The binder covered a surface made mostly of loops on a translation initiation inhibitor from Alphaproteobacteria. One loop offered prolines, small hydrophobic side chains and a pair of aspartates, and another presented two tryptophans, with helices contributing only a little. The binder was a nanobody (VHH).

Target sequence: MDDASPYKNQFLESLTVPPGTDLLMLSGVTPPIIDATVPDDTVAAYGDTETQTRGVLKDIAATLAKRGFAMKDVVKMQAFLVGDPAKGGKADFPAFSKAYLEFFGTSQNPNIPVRTRAQVTSLVWPGWLVEIEVIAAKRR

Starting nanobody sequence: QLQLVESGGGLVQAGGSLRLSCTASGSTRTMGWFRQGPGKEREFVAVIIVILDKTYYVDSVKGRFTISRDNAKNTLYLQMNSLKSEDTAVYYCAARLLSSSKTLYWGKGTRVTVSS

Here is the predicted structure of the unmutated complex.
């Protein structure tokens, strides 16, 4: 395995969903509050990109579980990142990847989805640096 | 200044339910509940960001507690179901004024005791 390639085995180029499969599409999931004692419209209320990504993915996993799905069933991910003021206004894609790799391409979940990531100007609420939407597929 | 008045605390058996209320003296942007159990630090329980109509909960209460708000009365509720002894605490209402996110105001608290 080539340690110099940070994106190796992180996502698929393509994926075929076979017949007889149930699809579950989630709306975009935004970060949970991690500190309710600070102003709710600041990055501090939600954490840095790594913290926000981990929180969003944990919430996605919980939402999937309520519907009988799991993270291993995720076939497509779309992630929108906002530039972090503390990082010169750039989206922190490496921090995103650090949290992402706790949920995908692991021994507990060796599966990886097709994936798109993009930096956007803003999300609906100040302080949000990450929003992720997924599609899951599971055989009936 | 924003004043917060909690009510609804009391003694309840494990598995039971209580509903807490918190009335705010003015319009709020965020309202939430914190709790402090015996010998513990104050911990976050639930919050609602009013304009987003979004709620957040600590993991230990998800599925058992529901935060809600009556906008006309400036009143926050916490419906607590399937109560456990670990939920024993003084519950504090907290809120920010609609006009400013800077100051977090606190109520005096209402005691909840869950007996086994």
């Amino acid at each position: 395995m080539d340690d110099a390639s940070p994106y190796k085995n992180q996502f698929l180029e393509s994926l075929t969903v076979p017949p007889g499969t149930d699809l579950l599409m989630l709306s975009g999931v935004t970060p949970p509050i991690i500190d309710a004692t600070v102003p709710d419209d600041t990055v501090a209320a939600y954490g840095d990109t790594e913290t926000q990504t981990r929180g969003v993915l944990k919430d996605i996993a919980a939402t999937l579980a309520k519907r009988g799905f799991a993270m291993k069933d995720v076939v497509k991910m779309q992630a929108f990142l906002v530039g972090d003021p503390a990082k010169g206004g750039k989206a922190d894609f490496p921090a995103f990847s650090k949290a992402y790799l706790e949920f995908f391409g692991t021994s507990q979940n060796p599966n990886i989805p097709v994936r798109t990531r993009a930096q956007v100007t803003s999300l609906v609420w100040p302080g949000w640096l990450v929003e992720i939407e997924v599609i899951a597929a599971k055989r009936r | 200044q924003l004043q917060l008045v909690e009510s609804g605390g009391g003694l309840v058996q494990a598995g039971g339910s209580l509903r807490l209320s918190c009335t705010a003296s003015g319009s709020t942007r965020t309202m939430g509940w914190f709790r402090q159990g015996p010998g513990k630090e104050r911990e976050f329980v639930a919050v609602i960001i009013v304009i987003l109509d979004k709620t957040y909960y600590v993991d230990s209460v998800k599925g058992r507690f529901t935060i809600s708000r009556d906008n006309a009365k400036n009143t926050l509720y916490l419906q607590m179901n399937s109560l456990k002894s670990e939920d024993t605490a003084v519950y504090y209402c907290a809120a920010r004024l609609l006009s400013s996110s800077k100051t977090l105001y606190w109520g005096k608290g209402t005691r909840v005791t869950v007996s086994s």

Residues are numbered sequentially along each chain, not by an antibody scheme. All structures and binding outcomes here were estimated by computation, and none was measured.

In the starting model, binder R29, T30 and S101 met the target's acidic pair, D40 and D41, while binder R96 hydrogen-bonded to the backbone just before it. Binder I49, I51, L52 and K54 gathered around target W125 and W128, and binder Y56 lay against target P32 and I33. Each design was made from the best one so far, called the parent, and compared with it.

Carrying K54R, the binder was predicted to be about unchanged in binding relative to the parent. The lysine had rested against target W128, whereas the arginine hydrogen-bonded to target T30 instead. One contact seems to have been traded for another of similar worth, and the parent stayed.

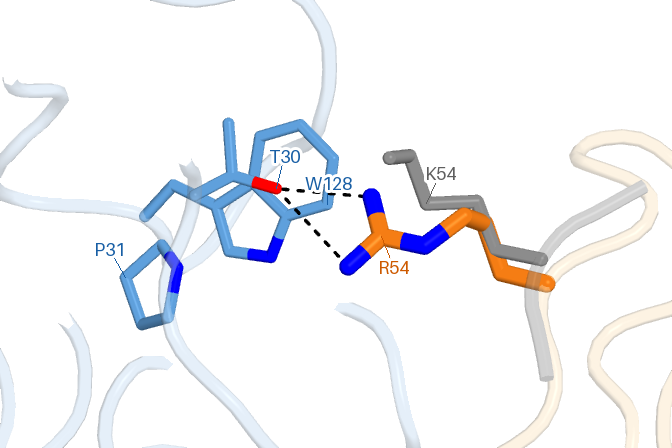
Binder K54R with target T30, P31 and W128, showing the old side chain in gray, the new one in orange and the target residues in blue. Here and below, any dashes link polar atoms that lie close in one sampled model; the discussion ignores those that don't recur across predictions.

The predicted outcome of S101Y+L104I for engagement of the target was a loss. Tyrosine kept the serine's contact with target P39 but lost its hydrogen bond to D41, while isoleucine met target T37 as leucine had. Binder T30 also lost its hydrogen bond to target D40, although binder I49 gained contact there. The added packing probably could not repay the lost polar bonds, and neither mutation was kept.

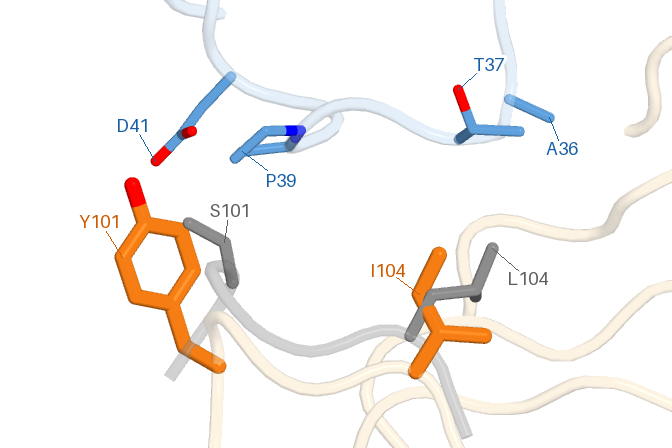
Binder S101Y+L104I with target A36, T37, P39 and D41.

The R29N+L52N+K54Y design was computed as likely to bind far more loosely than the parent, and it could not be placed reliably on the target. In the parent, R29 formed salt bridges with target D40 and D41, L52 lay against W125 and W128, and K54 touched W128. Asparagine supplies neither a positive charge nor a hydrophobic surface, which may explain the loss, but no single mutation could be blamed.

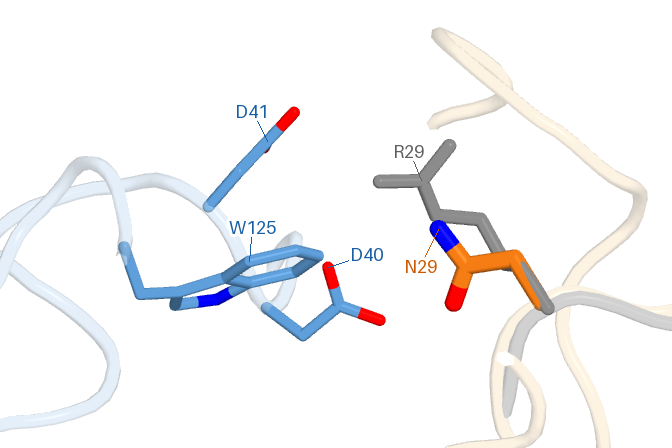
Binder R29N, laid onto the parent's pose, with target D40, D41 and W125.

With I51T+R96S, the binder was predicted to be severely impaired, and its position on the target became uncertain. Binder I51 had touched target W125, and R96 had hydrogen-bonded to the backbone of target A36, T37 and V38. Arginine can donate hydrogen bonds to several backbone carbonyls at once, a reach that serine lacks. That was a plausible cause, though the more polar residue at 51 may have contributed.

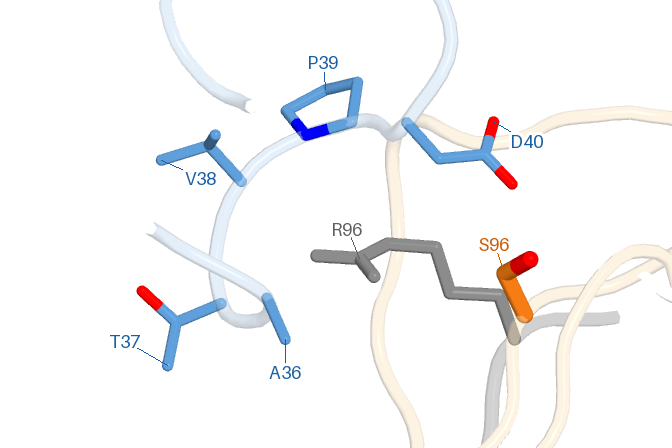
Binder R96S with the target loop from A36 to D40.

For R96K+S101P, the computed outcome was a large loss of engagement, with no dependable model of the complex. Lysine preserved the charge at 96 but not the flat, branched group that had bonded to the target backbone. Proline removed the hydroxyl that had bonded to target D41, and it also restricts a loop's shape. Either change could have been responsible.

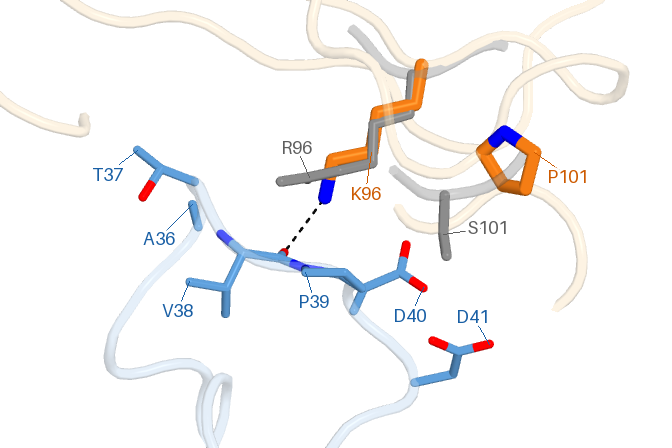
Binder R96K+S101P with the target loop from A36 to D41.

The K54Q+S101V design came out as likely looser than the parent in the prediction. Glutamine still rested on target W128, but valine only grazed target P39 and could not make the serine's hydrogen bond to D41. Binder I49 picked up a contact with target D40. The contacts pointed toward position 101 as the cost, without isolating it, and the starting design remained the parent.

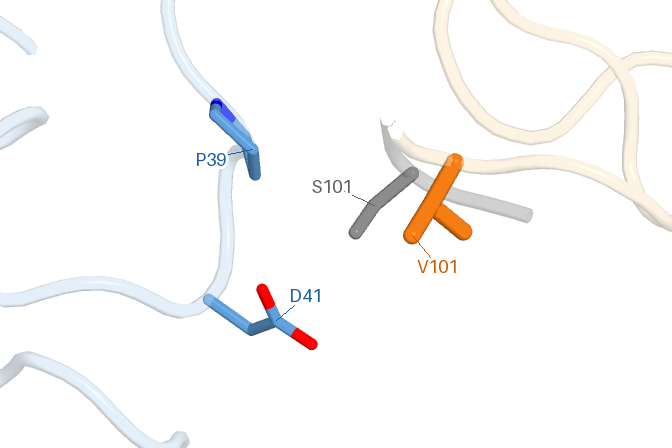
Binder S101V with target P39 and D41.

Carrying R29G+Y56N+L104T, the binder was predicted to be greatly impaired, and no convincing bound arrangement emerged. Glycine removed the side chain that had paired with target D40 and D41. Asparagine replaced the ring lying on target P32 and I33, and threonine shortened the side chain against target T37. Several parts of the interface were probably weakened together.

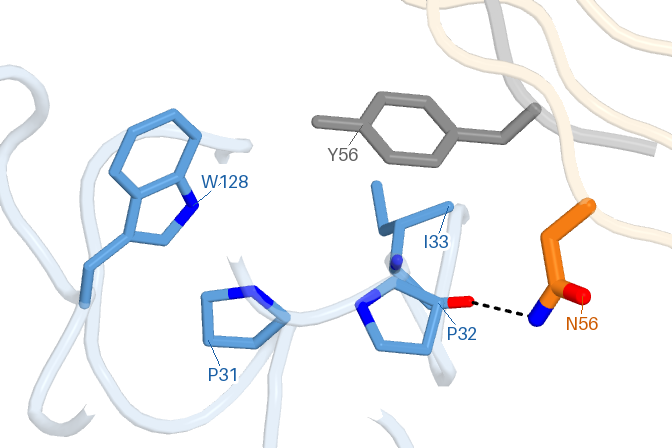
Binder Y56N with target P31, P32, I33 and W128.

The modelled outcome of I49D+I51F+R96I was a large loss of engagement, leaving the new contacts unknown. Aspartate put a charge where isoleucine had met the hydrophobic target residues I33 and W125, and phenylalanine added bulk near W125. The isoleucine side chain at 96 could donate no hydrogen bonds to the target backbone. Burying a charge and removing donors are both usually costly, but their shares could not be separated.

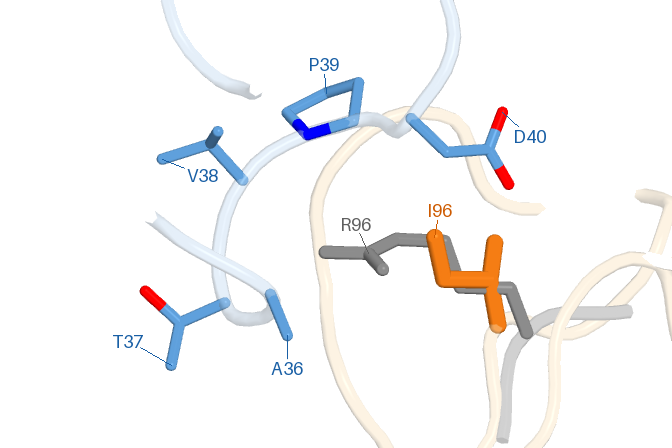
Binder R96I, laid onto the parent's pose, with target A36 through D40.

The T30S+L52S+S101P design was predicted to be much looser than the parent and had no trustworthy placement. Serine at binder position 30 kept a hydroxyl but lacked the methyl group of the threonine that had nestled against target D40. At 52 it offered little to cover target W125 and W128, and proline at 101 removed the hydroxyl facing D41. Any of these may have mattered, and none was carried forward.

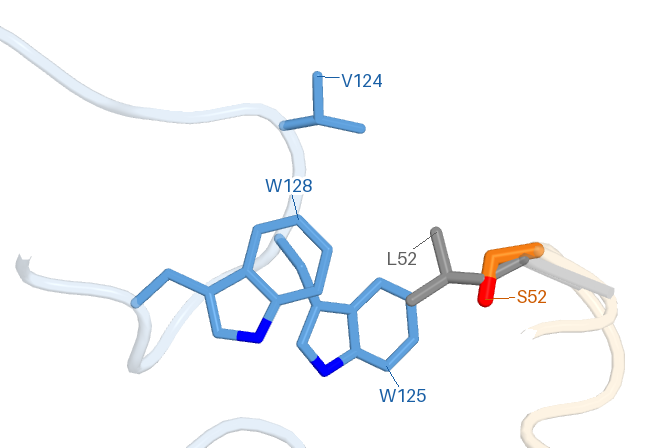
Binder L52S with target V124, W125 and W128.

Bearing V47W+I51L+K102R, the binder was predicted to be improved in binding, and it became the parent. Valine had scarcely reached target I33, whereas tryptophan lay against I33 and A36 and hydrogen-bonded to D40. Its broad ring and NH group suit a place where hydrophobic surface borders an aspartate. Leucine at 51 gave up the contact with target W125, and neither residue at 102 touched the target steadily.

Elsewhere, binder F44 gained contact with target I33 and binder L52 with V124, while binder R29 lost its salt bridge to D40 and settled against W125. The contacts made V47W the likeliest contributor, although it was never tested alone.

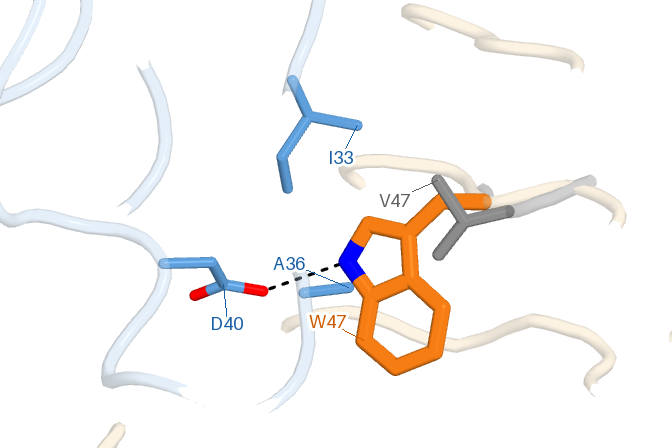
Binder V47W with target I33, A36 and D40.

The predicted outcome of Y56F+S100E for engagement was an improvement, and both mutations passed into the parent. Phenylalanine kept the packing against target P32 and I33 and added Y46, while binder K54 regained contact with target W128. A ring without the hydroxyl may have fitted this hydrophobic patch better. Position 100 made no steady target contact before or after, but an indirect effect remained possible.

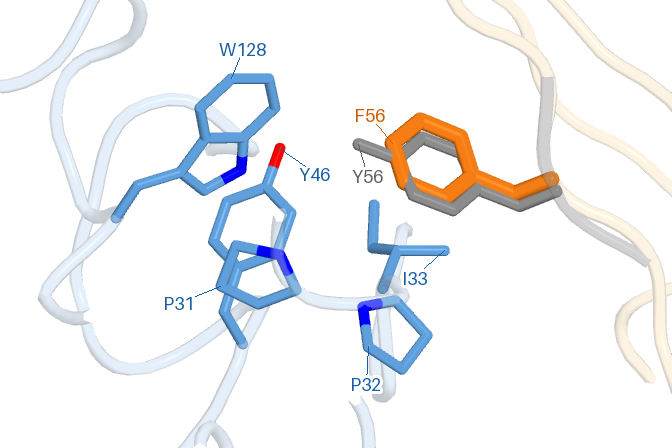
Binder Y56F with target P31, P32, I33, Y46 and W128.

The L52R design was computed as likely far looser than the parent. Leucine had packed against target V124, W125 and W128, which arginine merely brushed. Binder W47 lost its hydrogen bond to target D40, binder F56 its contact with Y46, and binder T30 its contact with W125. A restored salt bridge from binder R29 to D40 and new contacts from binder K54 to target T30 did not compensate. As a lone mutation, this was good evidence that the patch preferred leucine's compact hydrophobic shape to a long, charged chain.

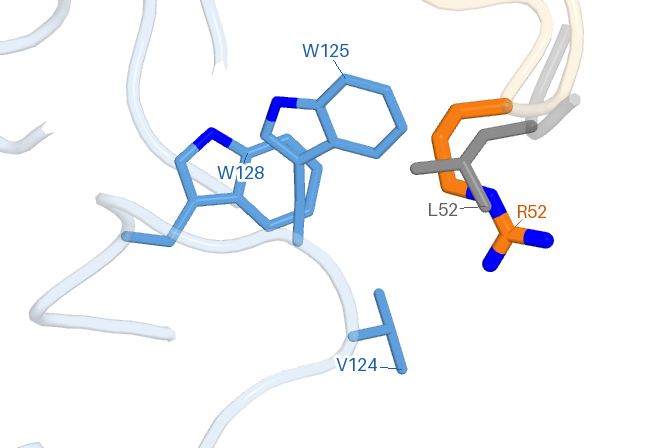
Binder L52R with target V124, W125 and W128.

Carrying R29Y+T30S+S101L, the binder was predicted to be heavily impaired, with no reliable bound structure. Tyrosine could not reproduce the salt bridge from R29 to target D41, nor leucine the hydrogen bond from S101 to the same aspartate. Serine also trimmed binder T30, which had lain against target D40 and W125. Depriving D41 of these partners was a plausible, unproven explanation.

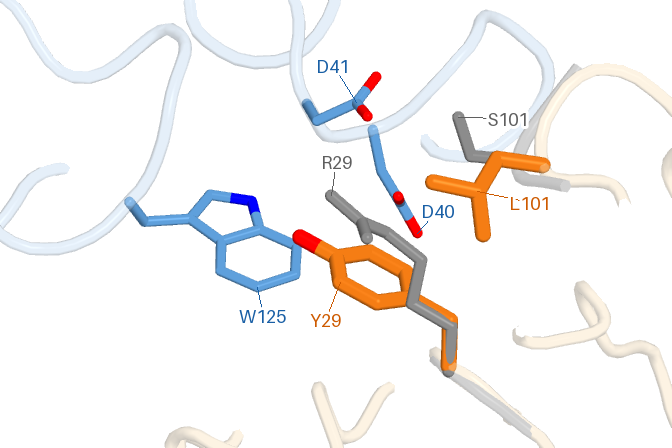
Binder R29Y+S101L, laid onto the parent's pose, with target D40, D41 and W125.

The expected outcome of L52V+F56I for engagement was a large loss, and the complex could not be modelled with confidence. Both replacements were hydrophobic, but they were smaller and branched close to the backbone. Valine may have fallen short of the target tryptophans, and isoleucine lacked the flat face that had met target P32, I33 and Y46. Hydrophobicity alone was apparently not enough.

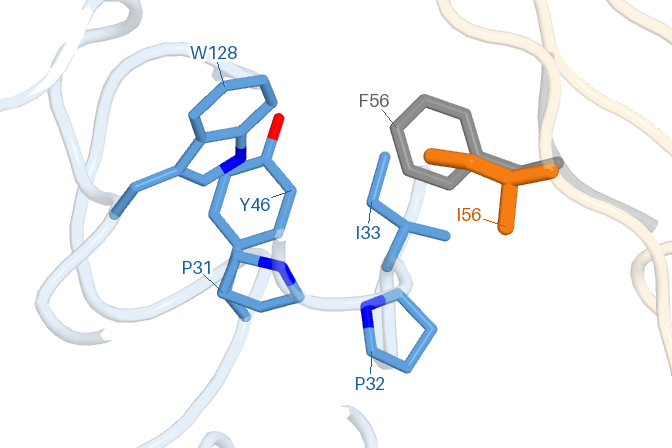
Binder F56I with target P31, P32, I33, Y46 and W128.

The R29K+R102N+L104V design was predicted to bind far more loosely than the parent, and its placement was unresolved. Lysine kept the charge facing target D41 but lacked arginine's flat end, which can lie against a ring such as target W125. Binder R102 had only skimmed target P39, and valine shortened the reach from 104 to target T37. Chemically modest mutations could thus be costly in combination.

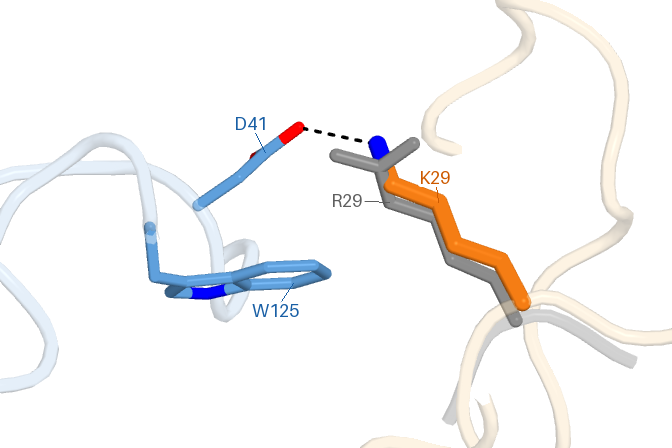
Binder R29K with target D41 and W125.

With L52W+F56I+L104F, the binder was computed to be strongly impaired, and no credible docked arrangement was found. Larger rings at 52 and 104 may have crowded the target tryptophans and T37, while position 56 lost its ring. Both designs containing F56I had fared badly, but both also altered L52, so its own cost stayed unknown.

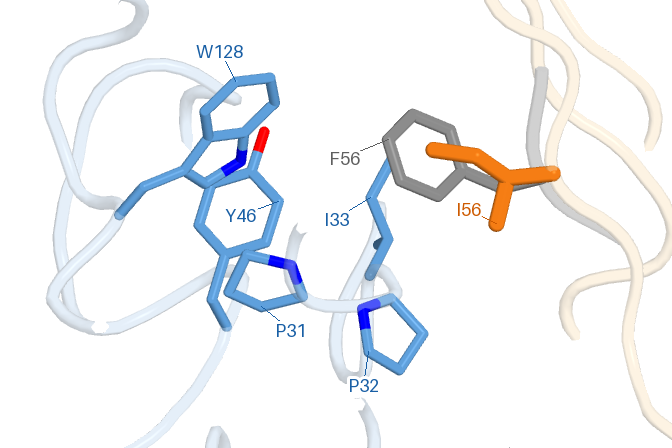
Binder F56I beside target P31, P32, I33, Y46 and W128.

For F56Y+S101L, the predicted outcome was a large loss of engagement, with too uncertain a structure to read contacts from. The first mutation restored a tyrosine that earlier parents had accommodated against target P32 and I33. Suspicion therefore fell more on leucine, which removed the hydroxyl bonded to target D41, though the two were not separated. The parent kept F56 and S101.

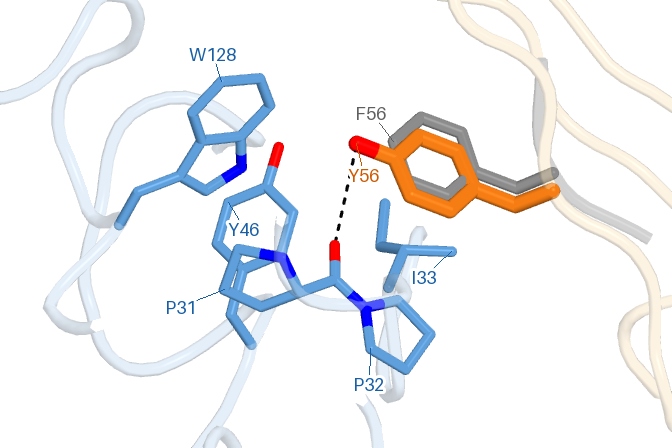
Binder F56Y with target P31, P32, I33, Y46 and W128.

The K54R design was predicted as likely tighter than the parent, and it was kept. Here lysine already hydrogen-bonded to target T30 and rested on W128. Arginine preserved both contacts and added hydrogen bonds to the backbone of target T30 and P31. In the starting design, the same mutation had given up W128 and brought no net gain, so the intervening mutations may have positioned it to do both jobs.

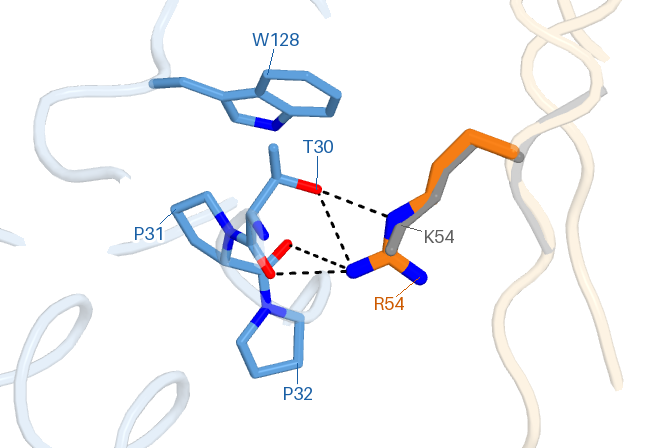
Binder K54R with target T30, P31, P32 and W128.

This last design was the best overall. It carried V47W+I51L+K54R+Y56F+S100E+K102R, had a confidently modelled interface, and was predicted to bind far better than the starting nanobody.

Final sequence: QLQLVESGGGLVQAGGSLRLSCTASGSTRTMGWFRQGPGKEREFVAWIIVLLDRTFYVDSVKGRFTISRDNAKNTLYLQMNSLKSEDTAVYYCAARLLSESRTLYWGKGTRVTVSS

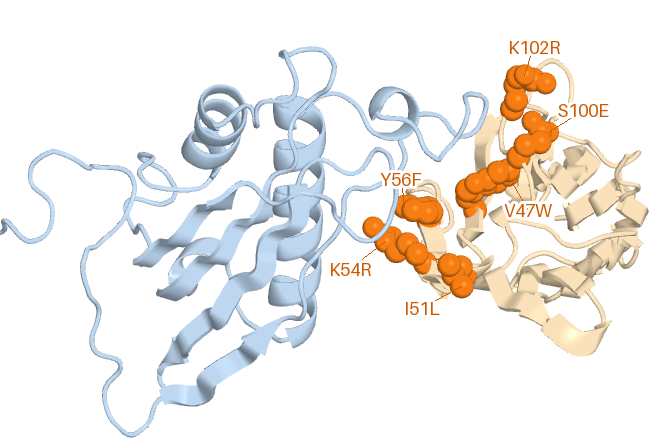
The whole final complex, with the target in pale blue, the binder in pale orange and the side chains that differ from the start as orange spheres.

For this target, the predictions favored well-fitted hydrophobic side chains beside precisely placed hydrogen-bond donors. Binder L52 covered target V124, W125 and W128, helped by binder I49 on W125. Aromatic binder residues F44, W47 and F56 surrounded target I33, with W47 also bonding to D40, and binder F34 and L104 met target T37. The target's acidic pair was best served by arginines at binder positions 29 and 96 and by the small hydroxyl side chains of binder T30 and S101. Binder R96 and, in the right setting, R54 also bonded to the target's loop backbone.

The predictions most directly disfavored arginine in place of leucine at binder position 52. They also went against every design that replaced binder R29, R96 or S101, or removed the ring at 56, although those mutations always came with others. The favored designs left these anchors in place and added packing or hydrogen bonds next to them.